Nanobody design against the ubiquitin-like domain of Neurospora crassa DNA damage-inducible protein 1

This site asks a binder to handle charged and oily chemistry side by side. An acidic stretch of the target runs into a strand with an exposed aromatic ring, and the end of a helix lies nearby. A binder has to cover the nonpolar surface while offering partners to the carboxylates and backbone groups it takes away from water.

The target is the ubiquitin-like domain of DNA damage-inducible protein 1 from Neurospora crassa: MQITIAIQDTTGDDQDFLSLQVFPDMTLETLRNSIQAETSHHPSTQHLYHNGNLITDNSKTLTQLNVTDGDMLALHVRETQR

The starting binder is a nanobody of 118 residues: EVQLVESGGGLVQPGGSLRLSCAASDYISSLYSVGWYRQAPGKGREFVAAILRDGATYYADSVKGRFTISRDNSKNTVYLQMNSLRAEDTAVYYCAARRSLRDGTRYWGQGTQVTVSS

Computed backbone of the complex, before any changes:
């Protein structure tokens, strides 16, 4: 299935888009690795939102997260403090 | 470095149309994304529309249904067709491109003024 990642900073001033071919059985962890491969953003900096809700459980599949074909996820990239 | 040159701005009445052009120095088909941003006086720059290398298009909610982004690889140009223009569309419009998301660099044109005035 095809999904879109809307990539933006915390202010919303810098925005781009990533179109990904994904599988319903793919875990969130695997999705984060795919985003890293395309963008160089480490998974720990990736704050992903589905329908305005932060998704965090890396072991859940896209099906379990209710992600469907054509959905858009919001990605906010923020450095984490050590 | 990617050089971008915008054209097609001007003065238009509400409900009118304009087509903006963005000519690129690199092959437009090799760029990850090309898009349009706008900045009204005293406001921040805001996203308008983008077209990706694979042909996917994206629009800000405020322009959906009125604006259309397109690409002509033979002319190495990206277009923004703006229809049903409103006063709130008045801004300097900038073309922007990314060679890749991994690079992180965004290249900007100098901008073209669009004024919608009754």

Numbering runs sequentially along each chain and follows no antibody scheme. Nothing here is measured in a lab: the structures are computed, and each effect is judged from the predicted interface. Every trial is made on, and compared with, the parent sequence, meaning the best design up to that point.

At the start, the binder's F47 in the framework and A50, L52 and Y58 in CDR2 gather around the target's F17. Its Y32 and Y37 hydrogen-bond to the target's backbone, while CDR3 spans from the target's acidic D14 and D16 to the helix at A37 and T39.

Trial 1 makes Y58P + R106Q. The binder's Y58 rests on the target's T4, F17 and M72 and hydrogen-bonds to T4. R106, in CDR3, forms salt bridges with the target's D14 and D16 and a hydrogen bond to the backbone of Q15. The variant is expected to be a far weaker binder, with no reliable placement on the target. Proline removes a broad ring and constrains the backbone, and glutamine removes a charge, so either could be responsible.

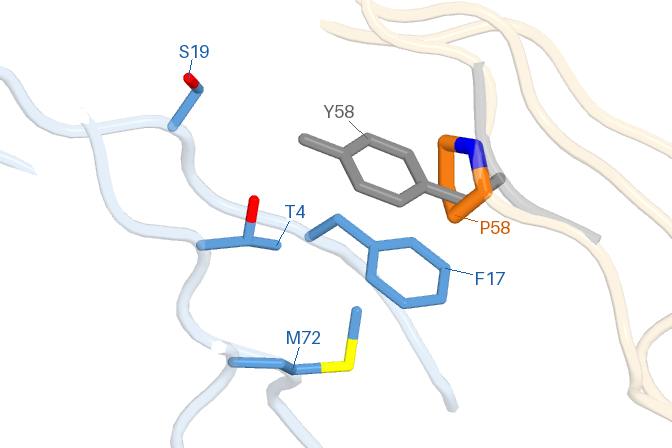
Y58P is overlaid on the earlier pose near the target's T4, F17 and M72, with the old side chain gray, the new one orange and target residues blue. Each close-up shows one of several predicted models, with close polar atoms joined by dashes; the text goes by what most predictions agree on, which may be fewer bonds.

Trial 2 combines A50F + R106Q. The binder's small A50 touches the target's F17, and R106 pairs with its D14 and D16. A far weaker binder is expected, and the complex is too uncertain to read. Phenylalanine may crowd F17, though the lost charge is an equally plausible cause.

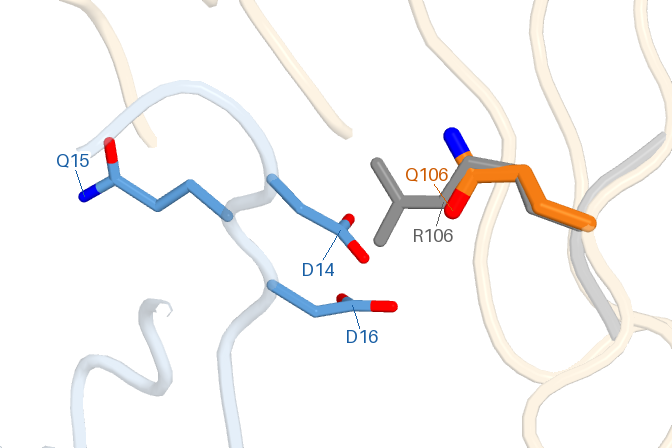
R106Q is overlaid on the earlier pose beside the target's D14, Q15 and D16.

Trial 3 tests Y32I alone. This CDR1 tyrosine hydrogen-bonds to the backbone of the target's F17. The substitution is expected to make a far weaker binder, with no dependable binding geometry. Isoleucine has neither a polar group nor a flat ring, and may fit poorly along the target's strand.

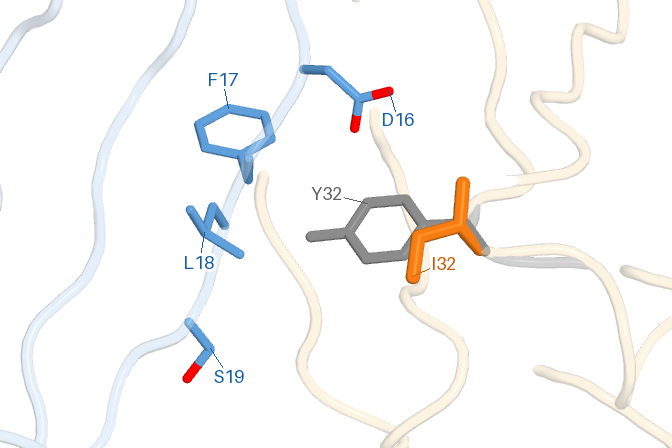
Y32I is overlaid on the earlier pose along the target's D16 to S19.

Trial 4 makes Y58F + D103T. The binder's Y58 covers the target's T4, F17 and M72, with a hydrogen bond to T4, while D103 in CDR3 has no lasting target contact. This design is expected to be a stronger binder and becomes the parent sequence. F58 keeps the same packing without the hydrogen bond, T103 stays out of contact, and the binder's R102 loses a hydrogen bond to the target's S40. A plain ring may suit this largely nonpolar patch, or shedding a negative charge may help near an acidic target. This trial cannot separate the two.

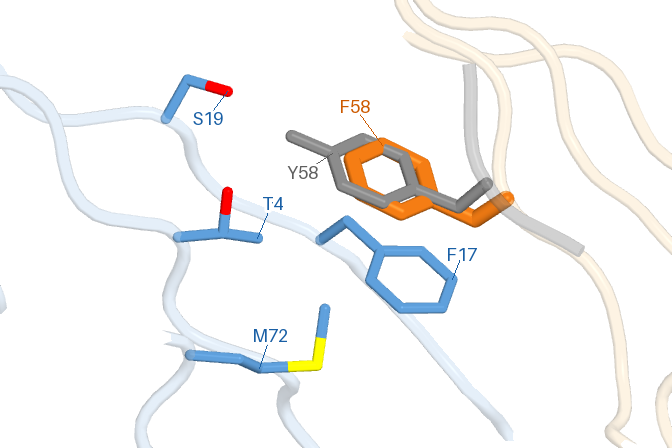
Y58F is shown with the target's T4, F17, S19 and M72.

Trial 5 introduces D54N + F58E, both in CDR2. D54 only grazes the target's S19, whereas F58 lies against its T4, F17 and M72. The result is expected to be a far weaker binder, and its position is unresolved. A carboxylate against phenylalanine and methionine is the likelier problem, although D54N is not tested separately.

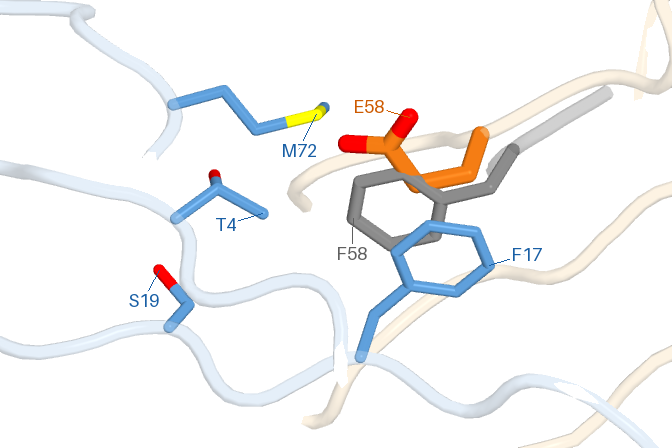
F58E is shown with the target's T4, F17, S19 and M72.

Trial 6 changes CDR3 with R98L + L101Y. R98 leans on the target's D16 and forms a salt bridge with it, and L101 fits against the target's D16, L18 and T39. The pair is expected to give a far weaker binder, without a credible docked structure. Leucine cannot balance the aspartate's charge, and tyrosine may be too bulky for the space between strand and helix.

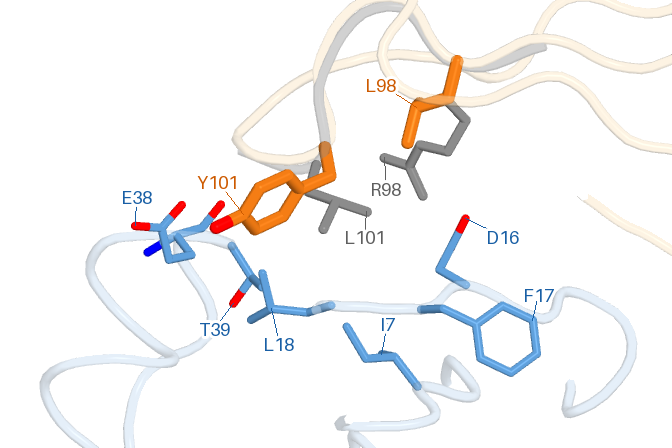
R98L + L101Y is overlaid on the earlier pose near the target's I7, D16, L18 and T39.

Trial 7 pairs F58Y + L101Y. The binder's F58 contacts the target's T4, F17 and M72, and L101 contacts its D16, L18 and T39. Here too a far weaker binder is expected, with no trustworthy pose. Since tyrosine at 58 is compatible with the starting complex, suspicion falls mainly on the larger side chain at 101.

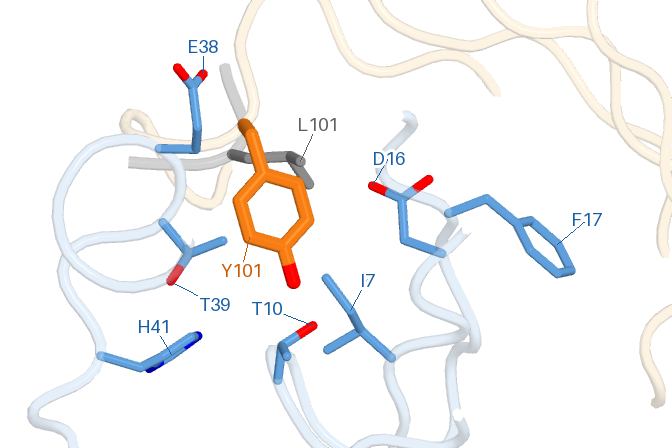
L101Y is shown with target residues including I7, D16, T39 and H41.

Trial 8 makes Y32H, replacing the tyrosine that bonds to the backbone of the target's F17. The variant is expected to be a far weaker binder and cannot be placed with confidence. Histidine is aromatic and can hydrogen-bond, but its shorter reach may make it a poor substitute in this sequence.

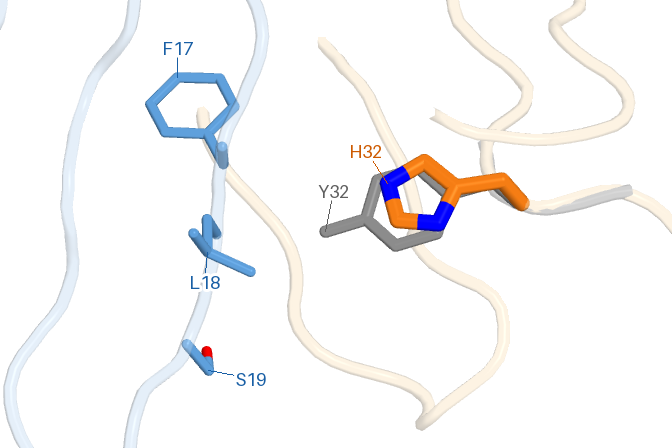
Y32H is overlaid on the earlier pose beside the target's F17, L18 and S19.

Trial 9 tests F58Y alone, on the ring that covers the target's T4, F17 and M72. A weaker binder is expected. Y58 keeps that packing and regains the hydrogen bond to T4, so the extra bond evidently brings no net benefit, perhaps because it does not repay the cost of taking the hydroxyl out of water. This supports phenylalanine as a contributor in trial 4, and the smaller loss here implicates L101Y in trial 7.

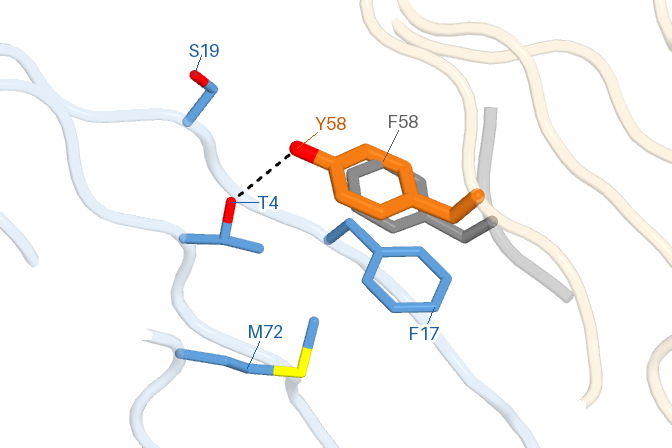
F58Y is shown with the target's T4, F17, S19 and M72.

Trial 10 makes F58Y + R98H. The binder's F58 sits on the target's T4, F17 and M72, and R98 is salt-bridged to its D16. This combination is expected to be a far weaker binder, with no well-defined complex. The drop exceeds that of F58Y alone, which points to R98H. Histidine is shorter than arginine and mostly uncharged at neutral pH, so it probably cannot sustain the salt bridge.

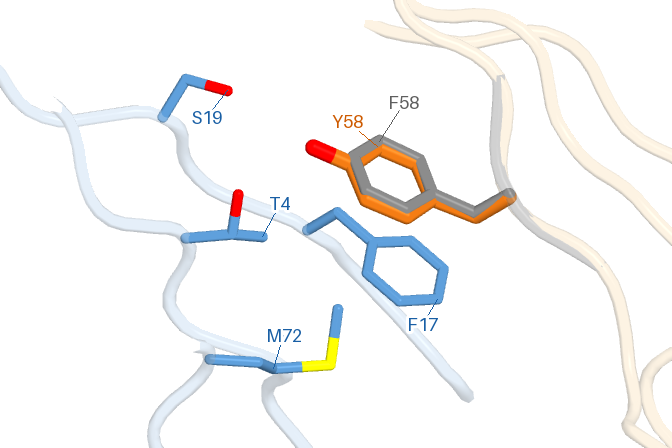
F58Y is overlaid on the earlier pose near the target's T4, F17 and M72.

Trial 11 combines L52I + L101S. The binder's L52 packs against the target's F17, and L101 against its D16, L18 and T39. The expectation is a far weaker binder, whose contacts cannot be assigned. Serine gives up most of leucine's nonpolar surface, and isoleucine shifts the branching beside F17. Either change could loosen the fit.

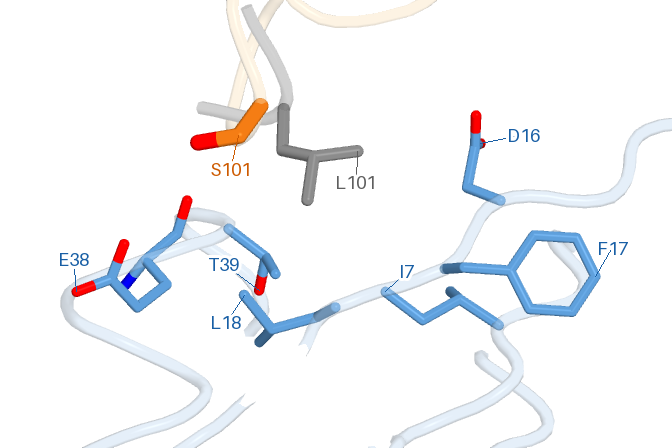
L101S is overlaid on the earlier pose near the target's I7, D16, L18 and T39.

Trial 12 makes L101I + R106H. L101 touches the target's D16, L18 and T39, while R106 lies against its D14 and pairs with both D14 and D16. The design is expected to be a far weaker binder and has no convincing orientation on the target. Losing the charge at 106 could account for this, so it remains unclear whether isoleucine is tolerated at 101.

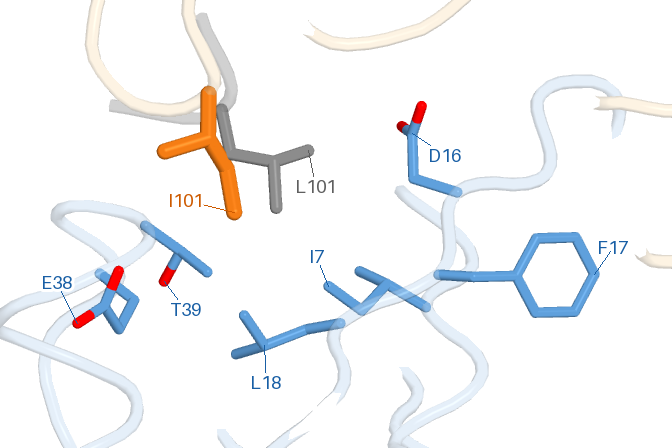
L101I is overlaid on the earlier pose near the target's I7, D16, L18 and T39.

Trial 13 tests R99Y, at a CDR3 position with no persistent target contact. The variant is expected to be a stronger binder, and it takes over as the parent sequence. Y99 makes no persistent contact either, so the contacts do not explain the gain. An effect on the shape of the loop is possible.

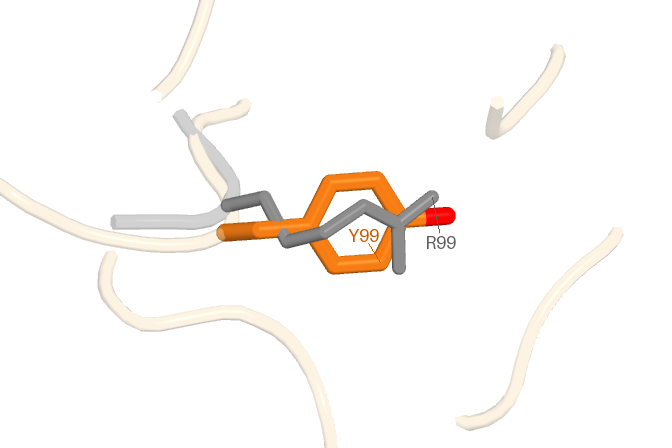
R99Y is shown with no target residue close enough to draw.

Trial 14 introduces V34I + G104R. Neither V34 in CDR1 nor G104 in CDR3 is in regular contact with the target. Together they are expected to yield a stronger binder, and both enter the parent sequence. R104 forms a new salt bridge with the target's E79, while I34 stays out of contact. The added charge pair is the visible explanation, but a contribution from I34 within the nanobody cannot be excluded.

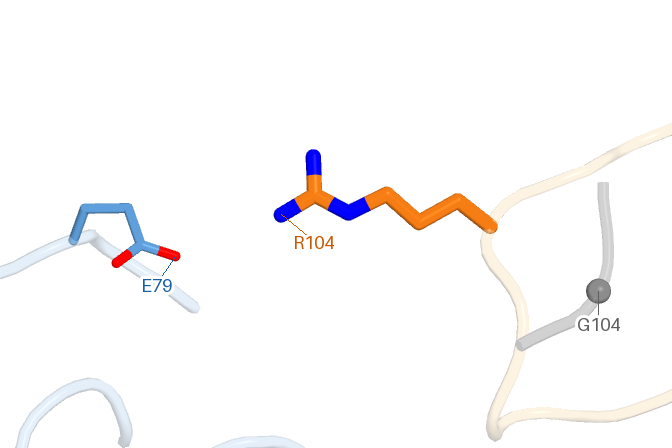
G104R is shown with the target's E79, the old binder overlaid on the new pose.

Trial 15 makes R102L. This CDR3 arginine hydrogen-bonds to the backbone of the target's A37 and rests on its T39. The variant is expected to be about as strong a binder as the parent sequence, which keeps R102. Leucine loses the hydrogen bond but packs against E38 and T39, suggesting that nonpolar contact can compensate at the helix end.

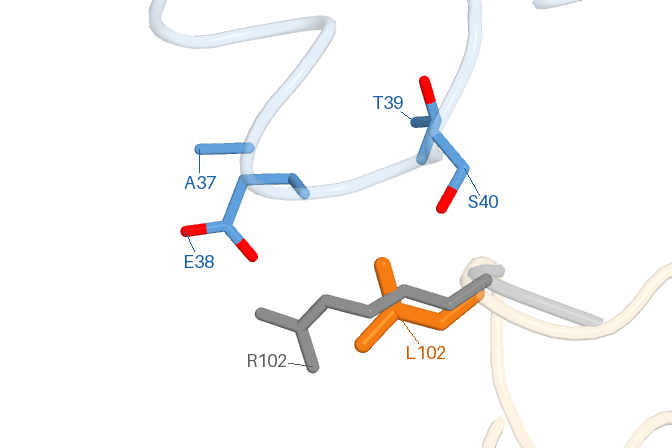
R102L is shown with the target's A37, E38, T39 and S40.

Trial 16 pairs F58Y + R98W. The binder's F58 covers the target's T4, F17 and M72, and R98 both touches and balances its D16. A far weaker binder is expected, with no reliable pose. Tryptophan brings bulk without charge, and probably adds a substantial penalty to the one seen earlier for F58Y.

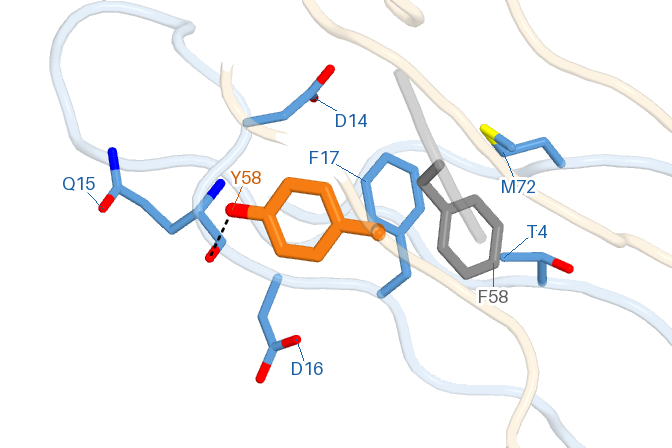
F58Y is shown with target residues including T4, D16, F17 and M72.

Trial 17 makes F58S + R102T. F58 lies on the target's T4, F17 and M72, while R102 meets its A37 backbone and T39. This is expected to be a far weaker binder, and no clear arrangement emerges. Serine would leave the patch around F17 largely uncovered. Threonine may also be too short to replace either arginine or leucine at 102.

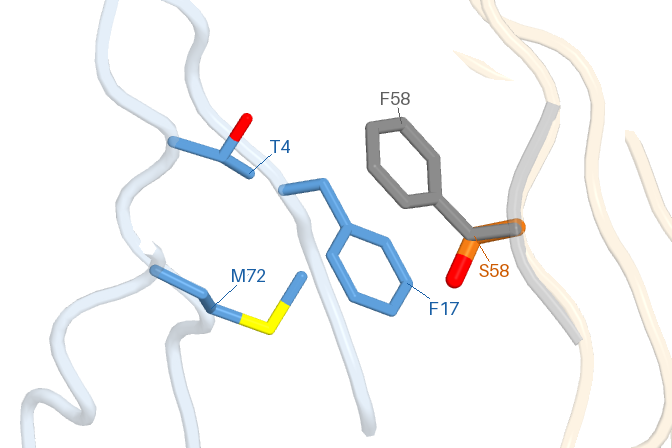
F58S is overlaid on the earlier pose near the target's T4, F17 and M72.

Trial 18 changes CDR1 with Y32L + S33K. Y32 bonds to the backbone of the target's F17, and S33 only brushes its D16 in this parent sequence. The variant is expected to be a far weaker binder, with an uncertain interface. Leucine cannot make the tyrosine's hydrogen bond. Lysine might seem suited to D16, but it may crowd an aspartate already served by the binder's R98 and R106.

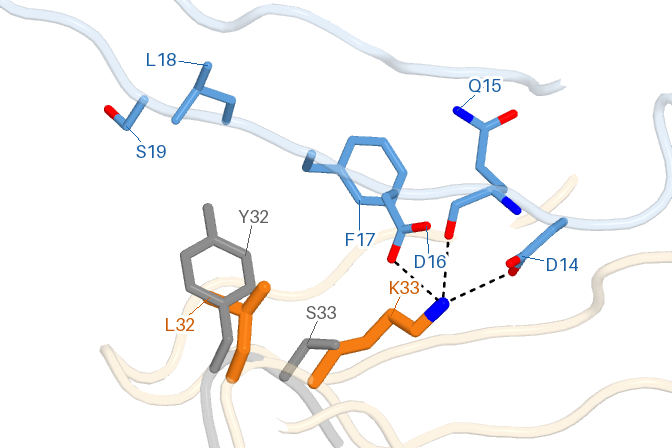
Y32L + S33K is shown along the target's D14 to S19.

Trial 19 combines Y32H + F58Y. Y32 hydrogen-bonds to the target's F17 backbone, and F58 packs against its T4, F17 and M72. A weaker binder is expected, so the parent sequence stands. H32 keeps the backbone bond and adds one to D16, and Y58 bonds to T4 while keeping its packing. Elsewhere, the binder's S33 bonds to D16, R106 bonds to the Q15 backbone and L101 reaches I7. However, its Y37 and R106 stop packing on D14, and R98 stops packing on D16. The added hydrogen bonds apparently do not offset the losses, though F58Y alone might explain the decline. The contrast with trial 8 suggests that the cost of histidine at 32 depends on the surrounding sequence.

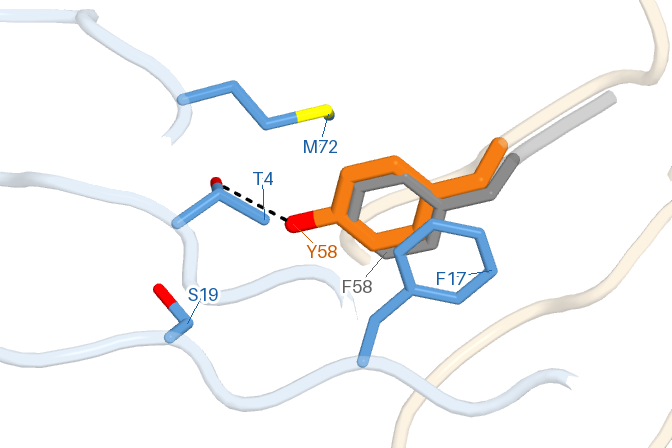
F58Y is shown with the target's T4, F17, S19 and M72.

The best design overall is the one from trial 14, carrying V34I + Y58F + R99Y + D103T + G104R. It is expected to be a far stronger binder than the start, although its predicted interface is only moderately confident.

Its sequence is: EVQLVESGGGLVQPGGSLRLSCAASDYISSLYSIGWYRQAPGKGREFVAAILRDGATFYADSVKGRFTISRDNSKNTVYLQMNSLRAEDTAVYYCAARYSLRTRTRYWGQGTQVTVSS

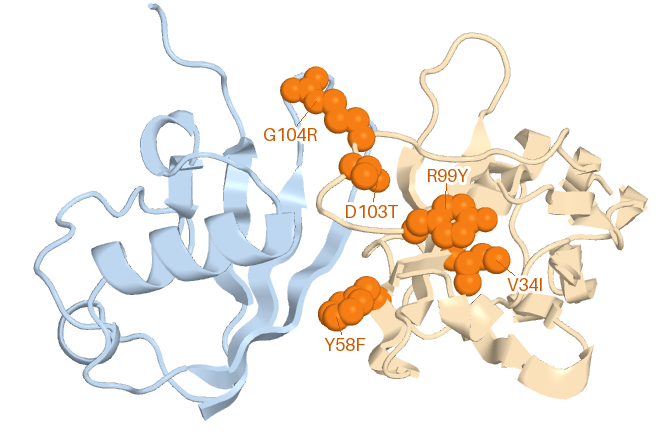
The whole final complex is shown with the target pale blue, the binder pale orange and side chains that differ from the start as orange spheres.

The predictions favor a nonpolar cover over the target's F17, supplied by the binder's F47, L52 and F58. At 58, phenylalanine does better than tyrosine, and variants with proline, glutamate or serine fare far worse, always alongside another substitution. Along the target's backbone, the favored design keeps Y32 bonded to F17 and Y37 bonded to Q15. Tyrosine is the best residue tried at 32, while 37 and 47 remain untested.

For the acidic surface, the predictions favor long, positively charged side chains: R98 against the target's D16, R106 against D14 and D16, and probably R104 against E79. Leucine is the safest choice at 101, between strand and helix, although the evidence at 98, 101 and 106 comes from paired substitutions. Position 102 accepts arginine or leucine about equally. Y99 is worth keeping despite its unexplained benefit, and I34 and T103 are retained without separate evidence. The changes to avoid are removing the charges facing D14 and D16, putting aliphatic residues at 32, shrinking or enlarging L101, and adding polarity at 58 merely to gain a hydrogen bond.